The target is a STAS/SEC14 domain-containing protein from Pseudomonadota.

Its sequence: MGHTVFLSDCGRFVGCRVHEDVTIERARRFTEDTVAFGKARRITLFLYDVRGARNIETVFHNYRFANEDMARLNVNRAGSVAVVTDPDDHSHDFVETAVRNAGYDVRMFGDYDSAVCWLLTRQRPALGAQQ

The binder is a nanobody, which starts as: QVQLQESGGGLEQAGDSLRLSCAASGLPSSTYSSGWFRQAPGKEREFVAYISSSGGSTYYTNSVKGRFTISRDNAKNTVYLQMNSLKPEDTAVYYCARARYGRLNRNLSNVDYWGQGTQVTVSS

Here is the predicted structure of the unmutated complex.
């Protein structure tokens, strides 16, 4: 399998580790699997770990992914997505910009723990908790 | 006011070691990742090393792997770059950088704060 979907140890987000370089076909597959896993569990926070995987798709296909595929795959616009990349890897920059411009709450991070830290700030506390 | 102060630059011979420091004031250490960049004369500023806010994750550009070590002391809000086995091609101005929530990467616009730079010169 070119990706692995998992529930975080804390149970508050769904993760997807991507093992292969990203093409639009692979991105459709791992997004669909990850979204379905989260929907079954009523989870709206997602982490994609693409360290060691480069985005090898064209600008055109990445634009289509952001503006067509994410809607078709029912990616939740009210949810939040953290992407963990290698800090010296620019290949994912365009798709982040395109997805954010399409109205999704997506950000990139240079390490897993920073991504989790940010992602958990997007979750509102239970009723009655002070912020 | 946020300030980043680098220190420890200097002139060294190839094969020697040098340690750079970057002390920060005016921002917490807990949500900021840190990194080092360098710029040789006539070249673009390039990524060298990254460390997460906790210090638990590090990353290095290929040309420095195994020779350079990034570390941090959160009590002192200070980040270090230990540079061993120096080579003439390491000659550059070294800049420390901070970015919130680990956004620090090769895209320079993601950096929230820069230091003033410290010169490292390595002779053969």
């Amino acid at each position: 399998m070119g990706h692995t979907v998992f529930l975080s140890d804390c149970g508050r987000f769904v993760g997807c580790r991507v093992h292969e370089d990203v093409t639009i076909e692979r991105a459709r597959r791992f997004t669909e699997d990850t979204v379905a896993f989260g929907k079954a569990r009523r989870i709206t926070l997602f982490l994609y770990d693409v360290r060691g995987a480069r985005n090898i798709e064209t600008v055109f296909h990445n634009y289509r992914f952001a503006n067509e595929d994410m809607a078709r795959l029912n990616v939740n616009r009210a949810g939040s997505v953290a992407v963990v990349t290698d800090p010296d890897d620019h290949s994912h920059d365009f798709v982040e910009t395109a997805v954010r411009n399409a109205g999704y709450d997506v950000r990139m991070f240079g390490d897993y723990d920073s991504a989790v830290c940010w992602l958990l700030t997007r979750q509102r506390p239970a009723l009655g908790a002070q912020q | 006011q946020v300030q980043l102060q680098e220190s420890g630059g200097g002139l060294e011979q190839a094969g020697d070691s040098l340690r750079l420091s970057c002390a920060a004031s005016g921002l917490p250490s807990s949500t900021y990742s840190s990194g080092w960049f360098r710029q040789a004369p006539g070249k673009e500023r390039e990524f060298v090393a990254y460390i997460s806010s906790s210090g638990g994750s590090t990353y290095y550009t290929n040309s420095v792997k195994g020779r350079f070590t990034i570390s941090r002391d959160n009590a002192k809000n200070t980040v270090y770059l230990q540079m061993n086995s120096l080579k003439p091609e390491d000659t550059a101005v070294y800049y420390c950088a901070r970015a919130r929530y680990g956004r620090l990467n090769r895209n320079l616009s993601n950096v929230d704060y820069w230091g003033q730079g410290t010169q490292v010169t390595v002779s053969s």

The site on the target combines a strand (R107 to F109) and its adjoining loop, a helix bearing D113, S114, C117 and W118, and an acidic stretch around P87 that extends to D93. Numbering is sequential along each chain and follows no antibody scheme. Every structure and effect on binding here comes from computation rather than experiment. Each step makes replacements in the parent, the best design so far.

We begin with S33I/G56R, in CDR1 and CDR2, where neither original residue keeps steady contact with the target. The predicted call: better, so this becomes the parent. I33 lies against target F109 and S114, and R56 forms a salt bridge with target D113. The pose shifts, bringing binder T31, S53 and S54 onto the helix while F47 leaves target P87 and D88. Added nonpolar contact and charge pairing may both help, but their effects cannot be separated.

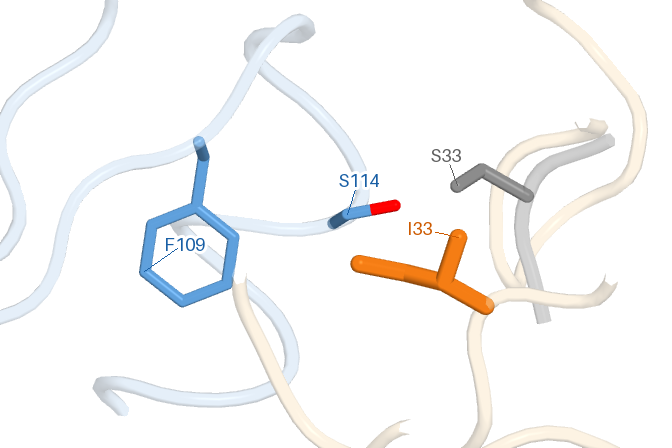
S33I beside target F109 and S114, with the old side chain gray, the new one orange and target residues blue. Dashes in these pictures mark polar contacts in a single prediction; the text goes by what most predictions agree on, which may be fewer bonds.

Y59Q replaces a CDR2 ring that rests on target P87 and D88. Probably, it leaves the binder holding the target far less tightly. No reliable pose emerges. Aromatic rings stack well on proline, and flexible glutamine likely cannot supply that flat surface.

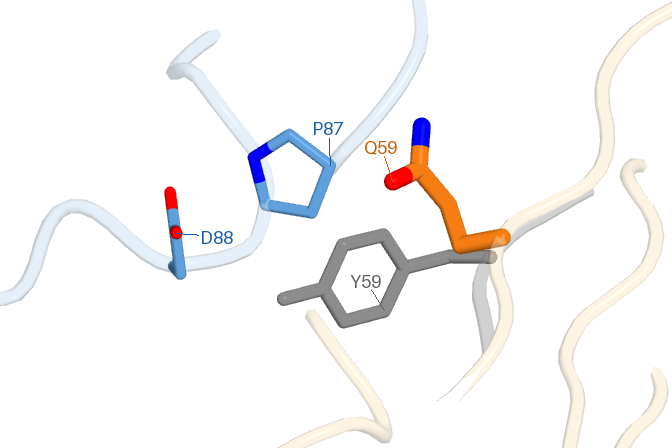
Y59Q near target P87 and D88.

Consider Y101E in CDR3, where tyrosine hydrogen-bonds to target R107 and lies against both it and F109. Relative to the parent, predicted affinity is greatly lowered. The binding geometry becomes uncertain. Glutamate could in principle pair with arginine, but charge apparently cannot stand in for the ring.

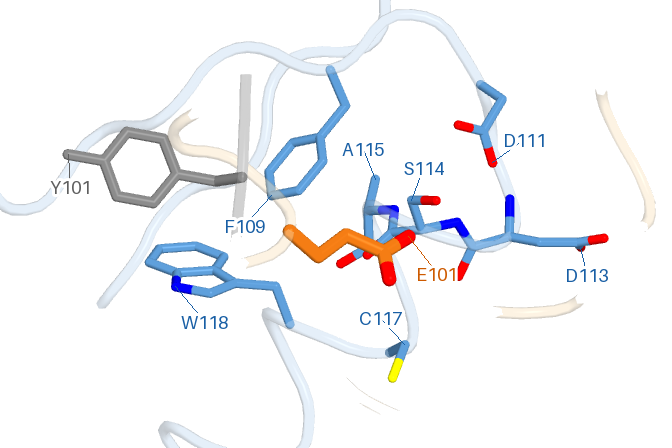
Y101E laid onto the parent's pose, near target F109, C117 and W118.

N105 in CDR3 hydrogen-bonds to the backbone of target P87. If N105D is engineered in, the target is expected to find the binder a much looser partner. The variant cannot be placed with confidence. A plausible reason is that aspartate cannot donate that bond and brings negative charge near target D88.

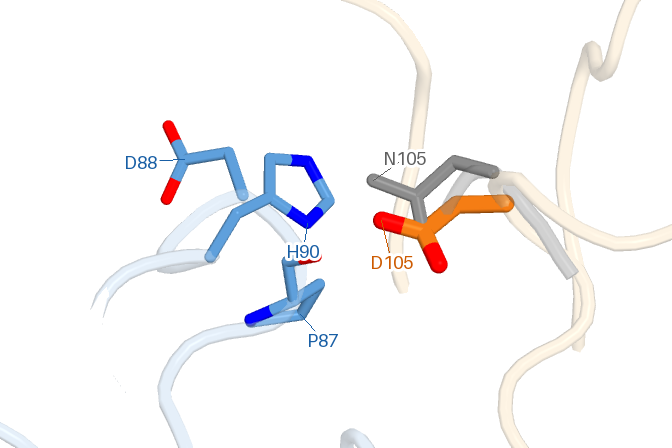
N105D beside target P87, D88 and H90.

S52H enlarges a CDR2 serine that only grazes target D111 and S114. The computed call: far worse. There is no dependable structure to inspect, but the position may lack room for a ring.

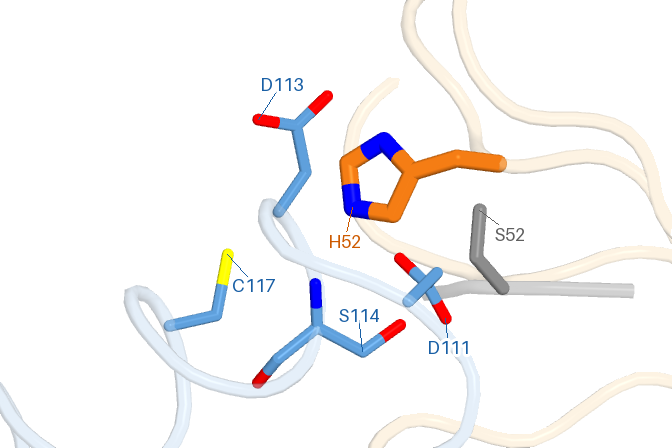
S52H with target D111, D113, S114 and C117.

S57G/G102A alters a serine resting on target D111 and a glycine whose backbone hydrogen-bonds to that of target M108. The pair probably leaves the binder much less tightly bound, and no clear pose is found. A methyl group might disturb the backbone pairing, or the serine contact might be missed; either could be responsible.

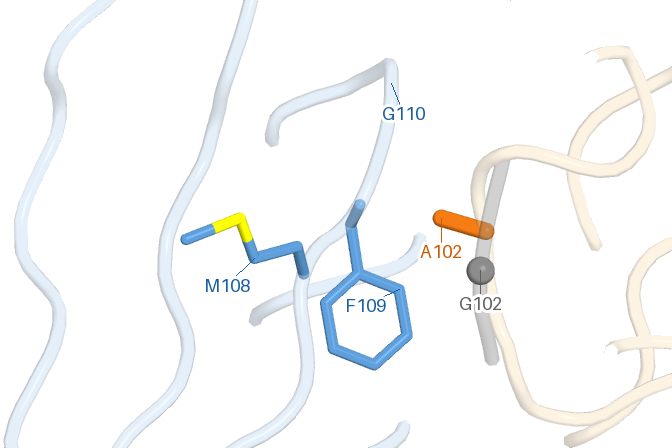
G102A against target M108, F109 and G110.

Consider R106T, which removes a CDR3 arginine that leans on target H90 and forms a salt bridge with D93. Modelled affinity falls below the parent's. Threonine still meets H90, and binder R56 gains contact with target D113, but the bridge to D93 is gone. This acidic patch seems to prefer a long, positive side chain.

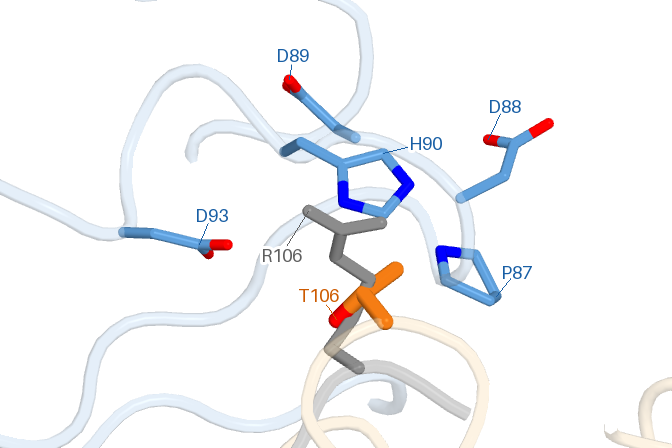
R106T near target H90, D93 and the P87 loop.

S52E/S53K changes two serines: the first brushes target D111 and S114, and the second bonds to S114 through its backbone. With both replacements built in, the binder is predicted to be a far looser partner. Its placement is unresolved. Long, charged side chains may crowd this turn, and glutamate would face the target's aspartates.

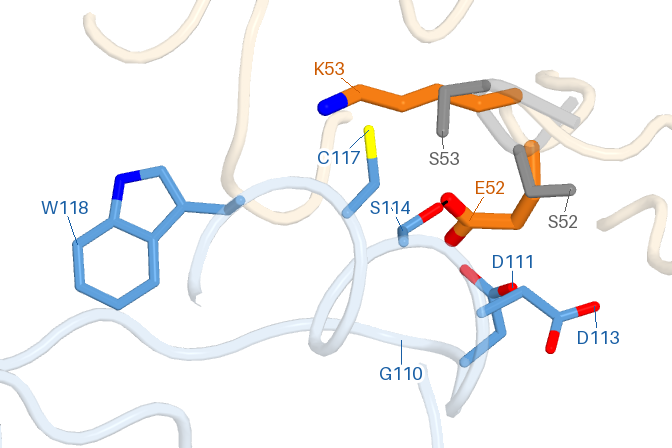
S52E/S53K near target D111, D113, S114 and C117.

R103V replaces a CDR3 arginine that lies against target P87, F109 and G110, hydrogen-bonds to T85 and the D89 backbone, and pairs with D93. The predicted call: better, and V103 is carried forward. Valine gives up the polar bonds but keeps the packing and adds target M108, while binder R106 picks up the D89 backbone. A compact nonpolar group likely suits this spot because a charge is costly to remove from water, even when it finds partners.

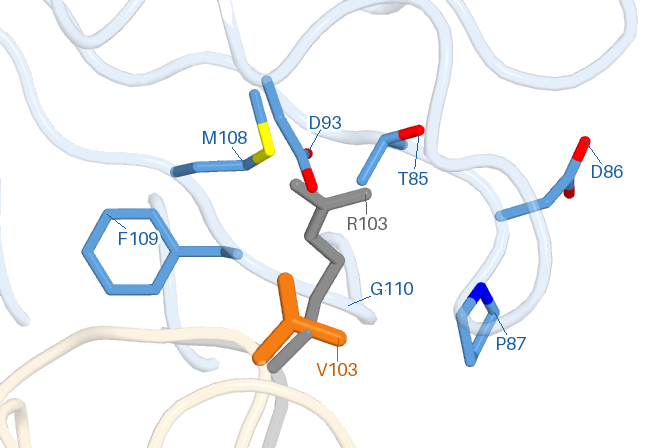
R103V among target P87, D93, M108, F109 and G110.

Y101Q/R106Q changes the tyrosine touching target R107, F109 and W118, along with the arginine engaging target D89, H90 and D93. In all probability, binding is far weaker than the new parent's. No trustworthy pose results. Glutamine offers neither a ring nor a charge, and the earlier single replacements suggest both losses matter.

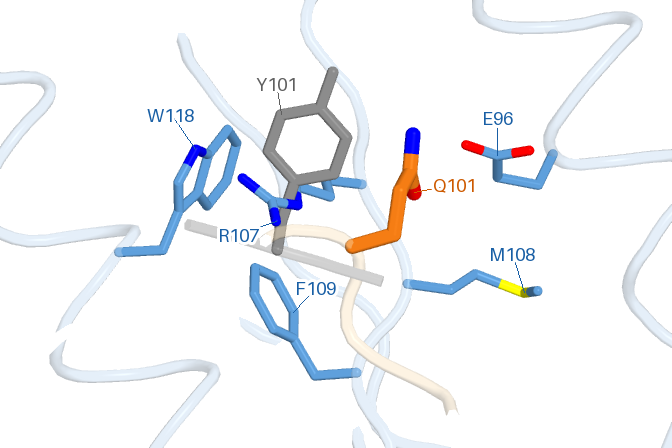
Y101Q beside target R107, F109 and W118.

Take R100I/Y101V, which changes the same tyrosine and a neighbor in light contact with target F109 and W118. Against the parent, computed affinity is sharply lowered. The complex has no well-defined arrangement. Hydrophobicity alone may be insufficient at 101, though R100I could share the blame.

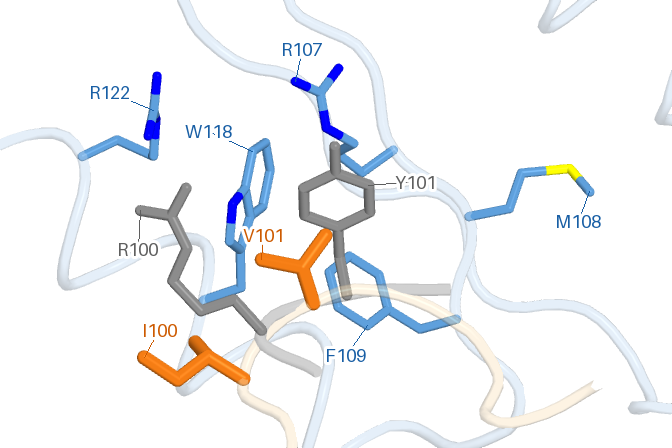
R100I/Y101V near target R107, F109, W118 and R122.

R100N changes only that neighbor, the arginine skimming target F109 and W118. If it is introduced, the target is expected to find a looser partner. Asparagine keeps the same faint contacts and binder R106 gains a bond to the target's P87 backbone, but Y101 loses its hydrogen bond to target R107. The binder's R100 may therefore help position the tyrosine.

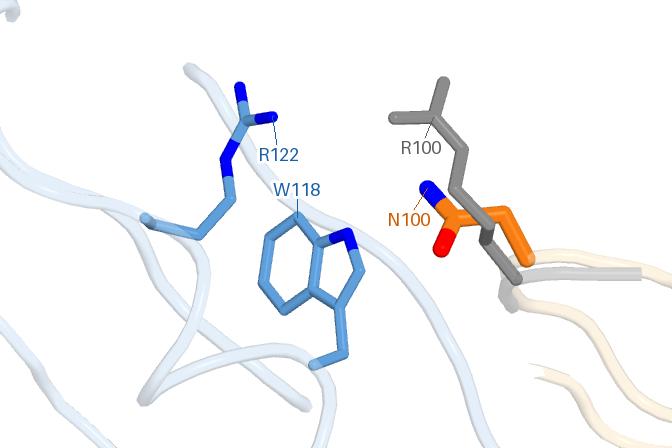
R100N with target W118 and R122.

S54G removes a CDR2 side chain that hydrogen-bonds to target D113. The modelled call: better, making this the parent. Glycine bonds to D113 through its backbone instead, while binder S52 settles against D113 and S53 against target S114 and C117. Its small size and backbone freedom probably let the turn fit the helix more closely.

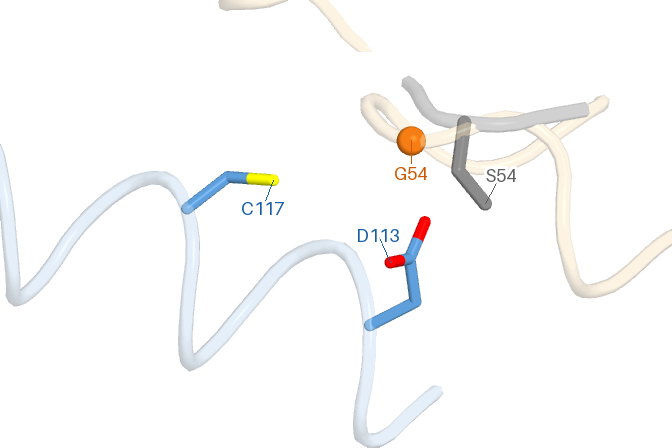
S54G beside target D113 and C117.

Y101R returns to the tyrosine, which in this parent bonds to target R107 and rests on R107 and F109. Probably, the replacement leaves the binder gripping far less tightly. No convincing pose is obtained. Repulsion from R107 may contribute, but loss of the phenol ring is common to every variant tried here.

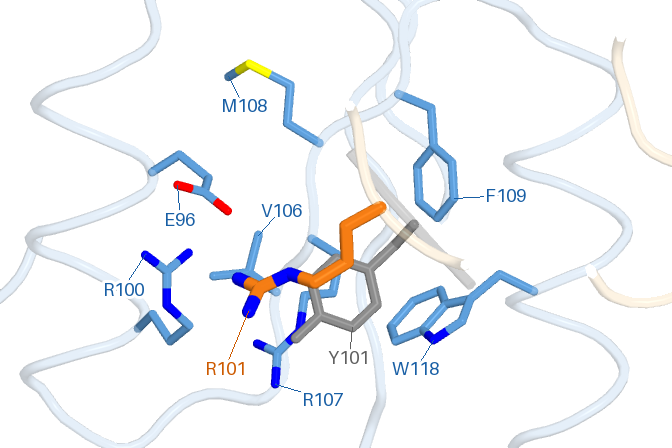
Y101R laid onto the parent's pose, near target E96, R107, F109 and W118.

Consider S30E in CDR1, where serine just reaches target C117. Predicted affinity is neither appreciably raised nor lowered, and the parent is kept. Glutamate makes the same marginal contact, presumably leaving its charge in water.

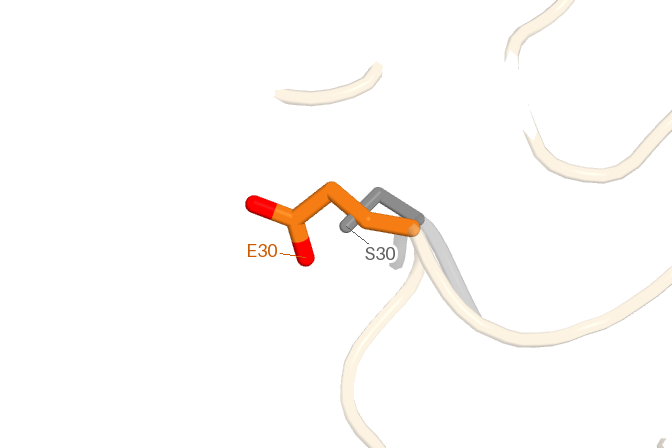
S30E, with no target residue close enough to draw.

T31K/Y59H alters a threonine grazing target T121 and the tyrosine that now covers target P87 and hydrogen-bonds to D88. If both are engineered in, the binder is predicted to be a looser partner. K31 brushes target C117, binder R100 gains a bond to target T121, and H59 keeps P87 but loses D88. That lost bond could explain the decline, although the lysine's effect is not isolated.

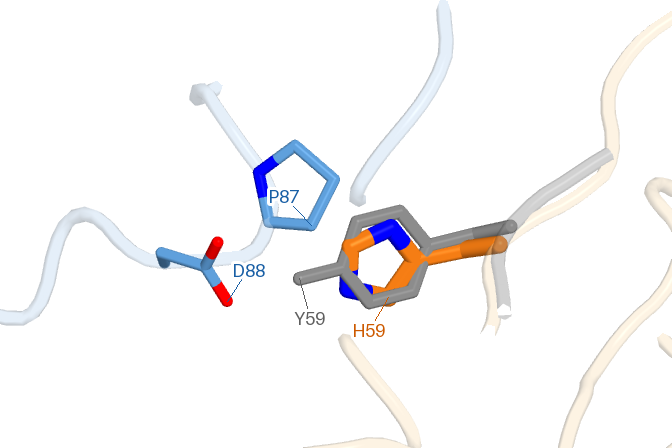
Y59H against target P87 and D88.

G54K puts a side chain on the glycine whose backbone bonds to target D113. The computed call: worse, so glycine stays. Lysine reaches target C117, but the backbone bond disappears, binder S52 loses its hold on D113, and S53 no longer nestles against target S114. As the comparison with serine suggested, a side chain here seems to hinder the turn's close fit.

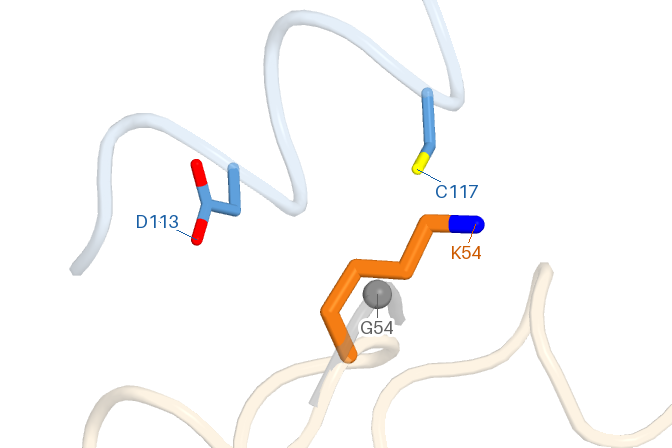
G54K near target D113 and C117.

The best design overall carries S33I/S54G/G56R/R103V. It is predicted to bind far better than the start, with a confidently modelled interface.

Its sequence: QVQLQESGGGLEQAGDSLRLSCAASGLPSSTYISGWFRQAPGKEREFVAYISSGGRSTYYTNSVKGRFTISRDNAKNTVYLQMNSLKPEDTAVYYCARARYGVLNRNLSNVDYWGQGTQVTVSS

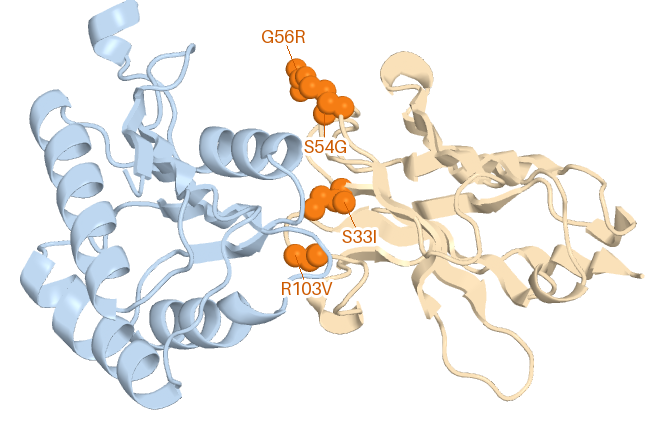
The final complex, with the target pale blue, the binder pale orange and side chains that differ from the start as orange spheres.

Against the target's D113 and S114 helix, the predictions favor a compact binder turn of S52, S53, G54 and G55, flanked by nonpolar I33 and positive R56, two residues tested only together. Along the target's strand, they favor aromatic Y101, backbone pairing through G102, and small, hydrophobic V103. Around target P87 and its acidic neighbors, they favor the ring and hydroxyl of Y59, a neutral hydrogen-bond donor at 105, and R106 reaching target D93.

They disfavor bulk in the CDR2 turn, negative charge at binder position 105, and giving up Y59, Y101 or R106. Even the binder's R100, despite its slight contact, is predicted to be worth keeping.